# A nanobody against a bacterial clan AA aspartic protease

A valine sits at the heart of this site, on a strand of a bacterial clan AA aspartic protease, with prolines and charged residues around it. The binder is a 119-residue nanobody. Every structure and binding outcome here comes from computation, and nothing has been measured.

Target: MISGSVRNREAIIEIEVSAPGQPPQQVAAVIDTGYNGYLTLPGQLVTALRLPFVGHRRGTLADGSVTRLDVYLATVPWHGHPKEVLISQAAGAPLIGMSLLDGSRMTVDVVDGGDVTIDELP

Starting nanobody: QVQLVESGGGLVQAGGSLRLSCGASGTTISSLSMGWYRQASGKQRELVASIYPDGDTIYADSVKGRFTISRDNAKNTVYLQMNSLKPEDTAVYYCKALDVDGDDPRTYWGQGTQVTVSS

Structure prediction before any mutation:
């Protein structure tokens, strides 16, 4: 079970992010169900983690706009297993998208300090 | 249709060397992330080495200094030079290609080639 909390009306979880073969770093990320990718990170963090560049793709943001995003590769422990995760570089807070949440049930108590839980679907 | 075909596996004594090849068809590897993974019996598949579109490489700690990944774009082929082989390197080795350009990221795997290192 992955868990976090609601702060400032954002559902936030902490995840471990690493380059392949590197030690992980804890990252606080906001869950964004309007983002269809895996995970966004700001460029400062992509550089600090030394994430390898793997290409470009189009990203669709929550407001429906389309942008071109640089894509990097990371490993994230997810539901107890290391998972290769595509990282889109974007300004702002790290965002968890629907591609990372795929196969999960998310429950959010939408109040300040409310619980966030993410469980693996059978 | 993209295909990856590994070759060069086999039986070798500890301390020996092998060179694995991964030939690609149906795509051009120069802009792809290419990697070698291995899976020992009863274990999860693990990264061995990767080469990325900008030429950077990453190696698992267990193989650093012994293995070298390289790419020949003219032959559309990725290599893994394995030196100073140990029994714990025994595994099936898989070639992987990752194509993230455009709207549909795709991962391609080869069939695998067995490497067996005798003590």

Numbering runs sequentially along each chain. The valine is the target's Val54, initially touched by the binder's Ser33 (CDR1), Tyr52 and Pro53 (CDR2), and Leu98 and Val100 (CDR3). To one side, binder Leu47 and Ile58 meet target Pro20. Elsewhere, binder Lys96 and Tyr37 engage target Glu84.

Each mutant is built on and compared with the baseline, the best design so far.

## CDR1 and CDR3

Here's what S31T does to this binder: it leaves predicted affinity about the same. Neither serine nor threonine holds a contact from this CDR1 position, so the added methyl group probably has nothing to work on. The baseline stays.

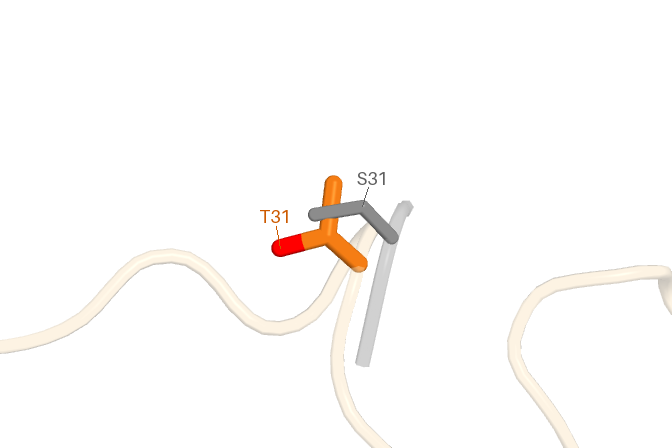
S31T, with no target residue near enough to draw; close-ups show old side chains in gray, new ones in orange and target residues in blue. Each close-up shows one of several predicted models, with close polar atoms joined by dashes; a bond that most other predictions lack is treated as absent in the text.

With K96H+V100I+D103Q+P105D, predicted binding suffers. These CDR3 mutations remove the charges that pair binder Lys96 with target Glu84 and binder Asp103 with target Arg58. They also alter the binder's Val100 and Pro105, both resting on target Leu86. The model cannot place the mutant reliably, and no single mutation can be blamed.

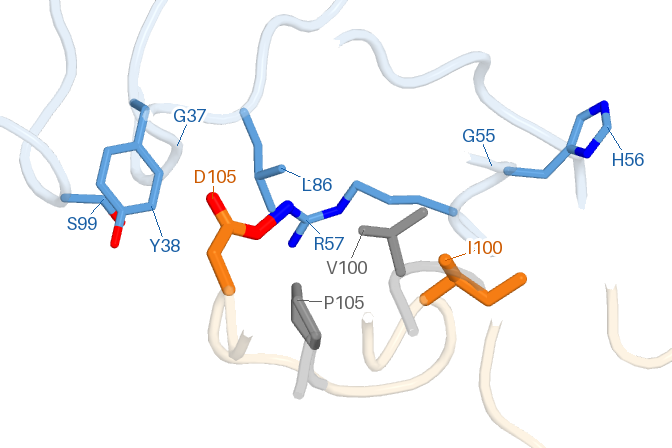
V100I and P105D near target His56, Arg57 and Leu86.

What S33E does, relative to the baseline, is reduce predicted binding. The binder's small Ser33 lies against target Val54, whereas the glutamate version finds no dependable pose. A longer, charged side chain is probably hard to bury beside a hydrophobic one.

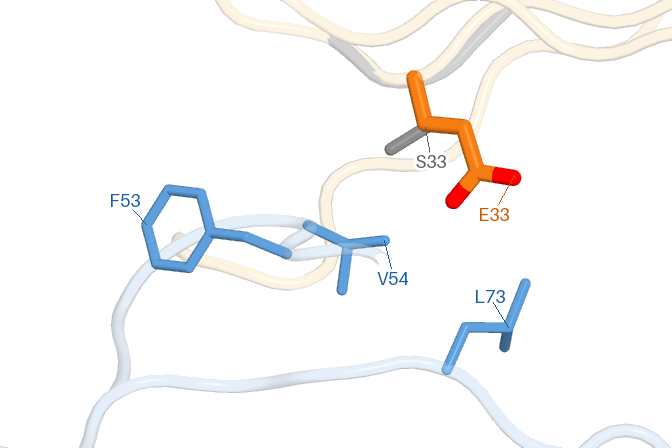
S33E laid onto the earlier pose, with target Phe53, Val54 and Leu73.

I58F+K96N+D103W+P105W lowers predicted affinity. The binder gives up the side chains behind both salt bridges, takes on bulky tryptophans in CDR3 and replaces the isoleucine touching target Pro20 and Pro52. With the docking uncertain, lost charge and added bulk are equally plausible causes.

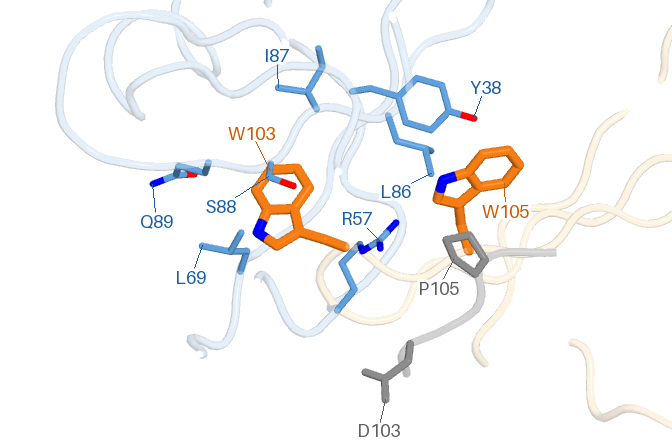
D103W and P105W laid onto the earlier pose, near target Tyr38, Arg57 and Leu86.

## CDR2 and the target's prolines

For T28S+S31D+I58E+T107S, modelled binding falls. Of the replaced binder residues, only Ile58 has a steady contact. A carboxylate should be a poor partner for target Pro20 and Pro52, but the mutant has no reliable pose, so this remains a suspicion.

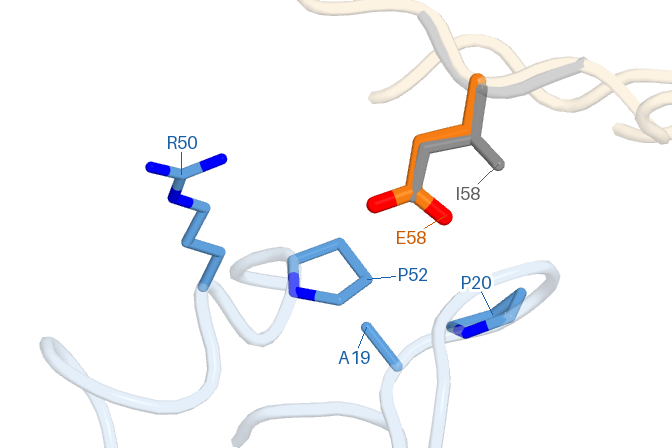
I58E laid onto the earlier pose, near target Pro20, Arg50 and Pro52.

The Y52W mutant is predicted to bind more weakly. Binder Tyr52 lies across target Pro52 and Val54, and with tryptophan the model no longer settles on an arrangement. Both residues are aromatic, so the larger ring system may simply fit badly.

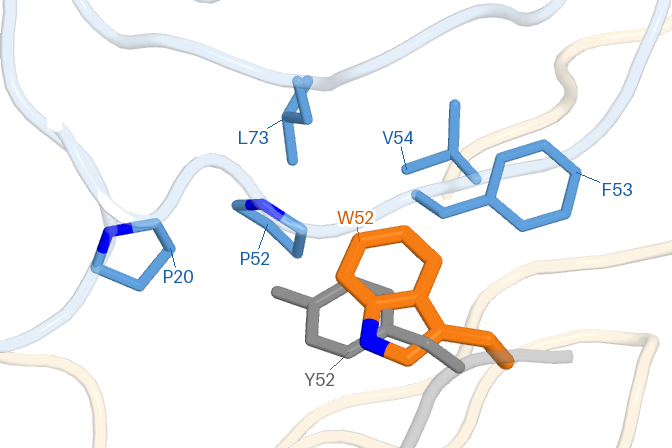
Y52W with target Pro20, Pro52, Phe53 and Val54.

Here's what D54N+D103P does: it keeps predicted affinity roughly level. Binder Asn54 meets target Phe53 more fully than aspartate does. Pro103 trades the salt bridge to target Arg58 for a backbone hydrogen bond to target Arg57. Binder Asp101 takes over Arg58 and Val100 gains a backbone bond to Arg57, while Ile58 leaves target Pro20. The exchanges seem to balance, and the baseline stays.

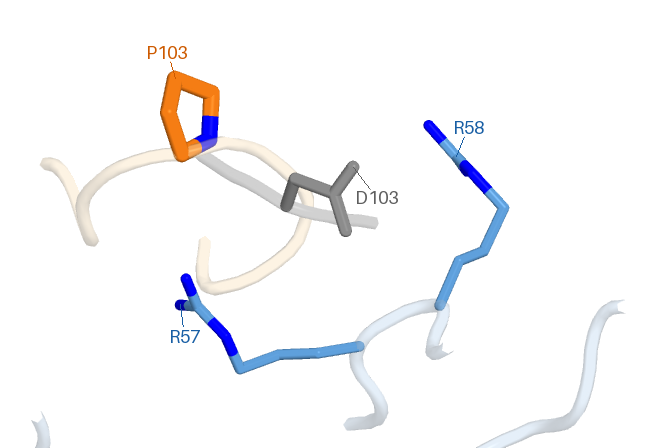
D103P with target Arg57 and Arg58.

## Along the target's Val54 strand

With S33I+G102Y, predicted binding suffers. Binder Ser33 sits against target Val54, and Gly102 only grazes target His56, Arg57 and Arg58. No convincing complex emerges. Isoleucine could crowd the valine, or losing glycine could restrict CDR3's shape.

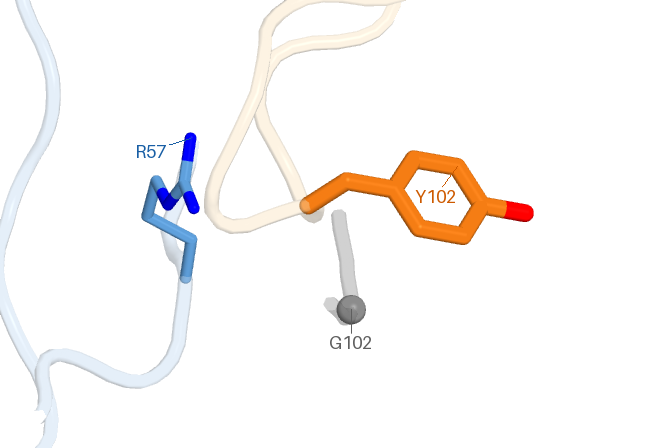
G102Y laid onto the earlier pose, beside target Arg57.

What P53V+D101T does to predicted binding is essentially nothing. At binder position 53, valine covers target Phe53 and Val54 as proline does, suggesting that either compact nonpolar residue serves. Binder Thr101 brushes target His56 and Arg57, little more than aspartate manages. Neither mutation is kept.

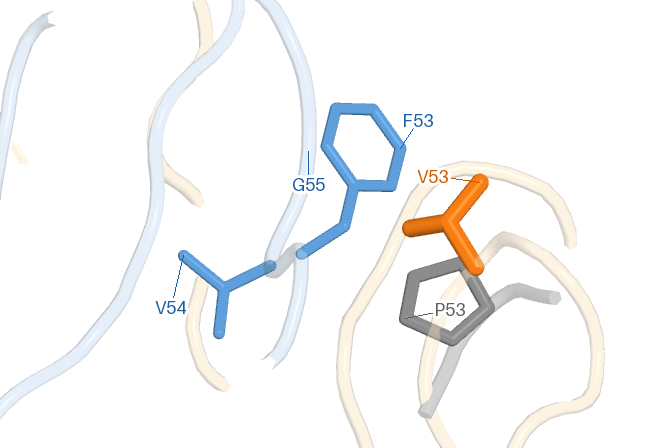
P53V with target Phe53, Val54 and Gly55.

Y52L+V100P+D101E+P105Q lowers expected affinity. The binder loses its ring over target Pro52 and Val54, and both residues touching target Leu86 change. Proline at binder position 100 also constrains the backbone. Any of these could explain why the pose becomes uncertain.

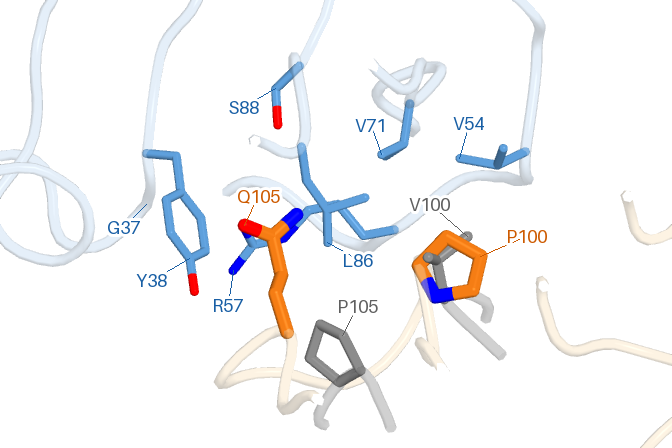
V100P and P105Q near target Val54, Arg57, Val71 and Leu86.

For Y52F+V100I+D101G+G102R, computed binding drops. Binder Tyr52 loses its hydroxyl, and Val100 grows where it nestles among target Val54, Gly55, Val71 and Leu86. Binder Arg102 also brings positive charge near the target's arginines. Without a trustworthy pose these effects cannot be separated, and the starting design remains the baseline.

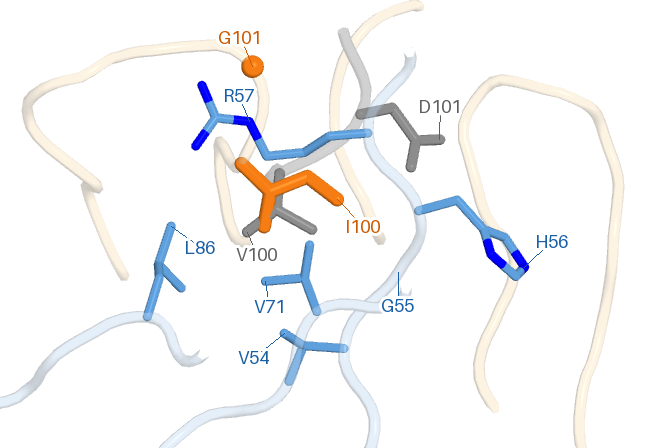
V100I and D101G near target Val54, His56, Val71 and Leu86.

## Around the target's Glu84 and Arg57

What D101S+P105K does to predicted binding is improve it. Binder Pro105 touches target Arg57 and Leu86, while its replacement, lysine, keeps Leu86 and adds a salt bridge to Glu84. Lysine plausibly suits this spot because it has a hydrocarbon stem and a charged tip. Binder Ser101, like the aspartate, only skims target His56.

Elsewhere, binder Asp54 settles against target Phe53, Val100 gains a backbone hydrogen bond to target Arg57, and Tyr37 loses its bond to Glu84. The lysine is the likelier contributor, though it is not tested alone. Both mutations enter the baseline.

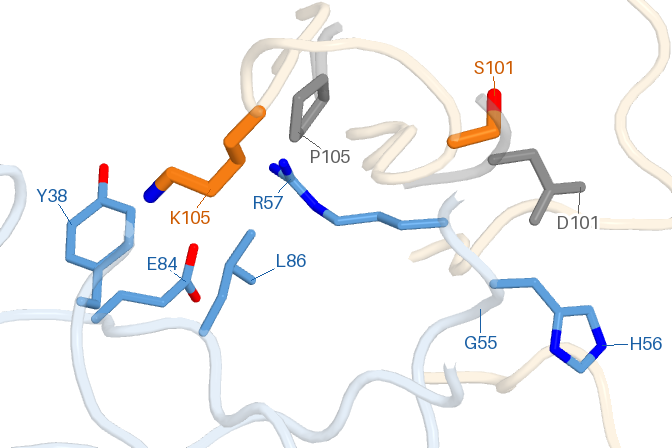
P105K and D101S with target His56, Arg57, Glu84 and Leu86.

Here's what S33I+K96R+D104E+K105R does: it sharply lowers predicted affinity. Both binder lysines pair with target Glu84, while Ser33 and Asp104 make only glancing contacts. Every charge is conserved, yet the model cannot dock the mutant reliably. Arginine's broader head may fit poorly, but Ile33 beside target Val54 could equally be responsible.

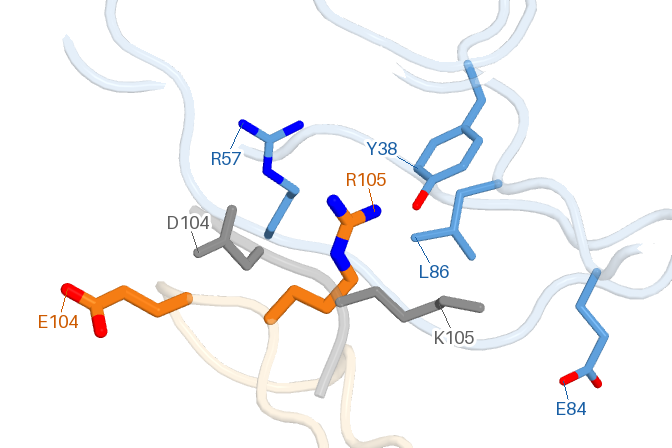
K105R and D104E near target Tyr38, Arg57, Glu84 and Leu86.

With D103Y alone, predicted binding suffers. In this baseline, binder Asp103 makes a backbone hydrogen bond to target Arg57. Tyrosine keeps it and reaches target Asn36, while binder Ser33 closes on target Val54. The contacts do not explain the decline, though losing a negative charge near arginines might matter.

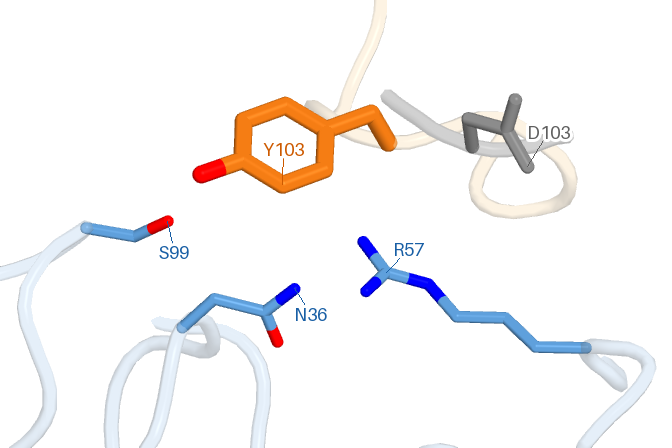
D103Y with target Asn36, Arg57 and Ser99.

## The target's Phe53 and Pro20

The S33L+D54V mutant is predicted to bind far more weakly. Binder Ser33 lightly touches target Phe53 and Val54, and binder Asp54 rests on Phe53. Hydrophobic replacements sound reasonable for that surface, but no reliable pose results. Leucine may be too large, as glutamate and isoleucine may be at position 33, although D54V could contribute.

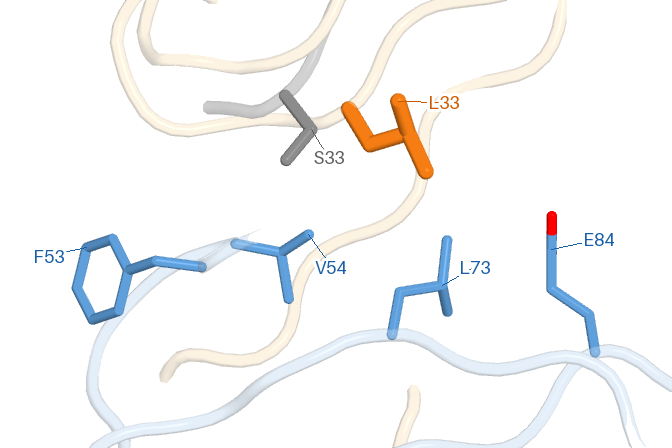
S33L with target Phe53, Val54, Leu73 and Glu84.

I58Y raises predicted affinity substantially. In this baseline, binder Ile58 touches only target Pro20. Tyrosine extends the contact to Gly21, and binder Ser33 sits more firmly on target Val54. Aromatic rings stack well on proline, and glycine leaves its backbone exposed, which probably explains the fit. The earlier I58F came with other mutations, so it cannot tell us whether the hydroxyl matters. Tyr58 joins the baseline.

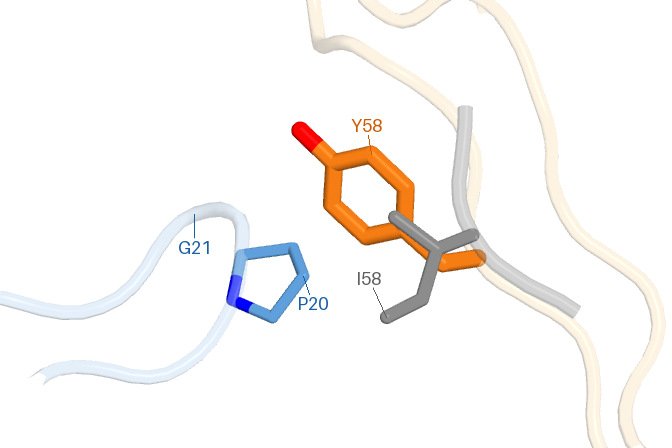
I58Y with target Pro20 and Gly21.

## Binder positions 33 and 103

For S33A+D103Y, modelled binding declines. Binder Ala33 preserves serine's contact with target Val54. Tyr103 makes a backbone hydrogen bond to target Arg57, which Asp103 now only brushes. These contacts offer no explanation, although the result echoes D103Y alone.

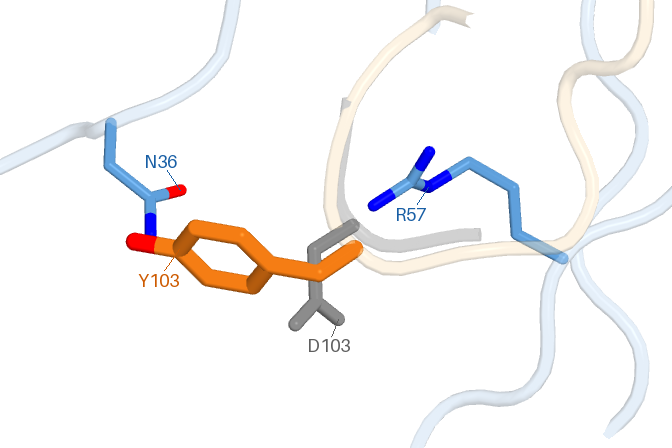
D103Y with target Asn36 and Arg57.

What L32N+S33A+D99E+D103Y does to predicted binding is improve it. Binder Ala33 again touches target Val54, but Tyr103 now lies along target Tyr35, Asn36, Gly37 and Arg57, hydrogen-bonding to the arginine. Binder Lys105 gains a hydrogen bond to target Glu84's backbone. In exchange, binder Val100 leaves target Gly55 and Val71, and Gly102 loses a backbone bond to Arg57.

Only L32N and D99E distinguish this mutant from the previous one, and neither binder position holds a target contact before or after. One or both may reshape the loops so that the tyrosine can seat properly. All four mutations are kept.

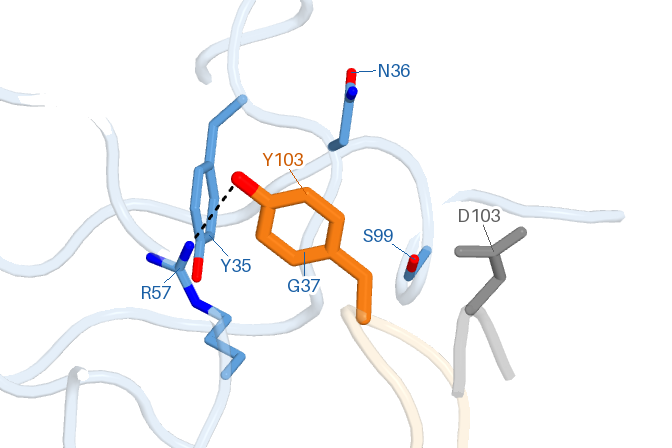
D103Y, with the old binder laid onto the new pose, beside target Tyr35, Asn36, Gly37 and Arg57.

## What this target wants

The best design overall carries L32N+S33A+I58Y+D99E+D101S+D103Y+P105K. It is predicted to bind much better than the start, and its modelled interface is well defined.

Final nanobody: QVQLVESGGGLVQAGGSLRLSCGASGTTISSNAMGWYRQASGKQRELVASIYPDGDTYYADSVKGRFTISRDNAKNTVYLQMNSLKPEDTAVYYCKALEVSGYDKRTYWGQGTQVTVSS

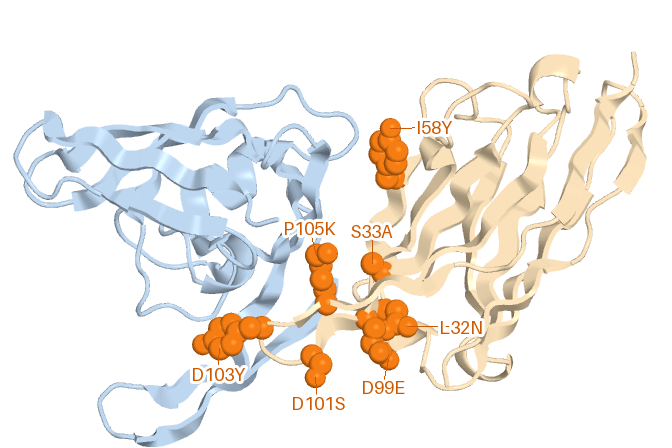
The final complex, with the target in pale blue, the binder in pale orange and side chains that differ from the start as orange spheres.

The predictions favor close, largely nonpolar cover for target Val54: serine or alanine at binder position 33, tyrosine at 52, proline or valine at 53, and the original Leu98 and Val100. They favor binder Tyr58 over target Pro20 and Gly21, the clearest single-mutation gain, with Leu47 alongside. At target Glu84 they favor binder lysines at 96 and 105, the latter also covering target Leu86, although neither is tested in isolation.

Binder Tyr103 is favored conditionally. It covers the target's Tyr35 to Gly37 loop and improves predicted binding only in the design that also carries Asn32 and Glu99.

The predictions argue against large or charged side chains at binder position 33 and tryptophan at 52. More tentatively, because the evidence comes from combined mutations, they discourage an acid at 58 and replacing Lys96 or Val100.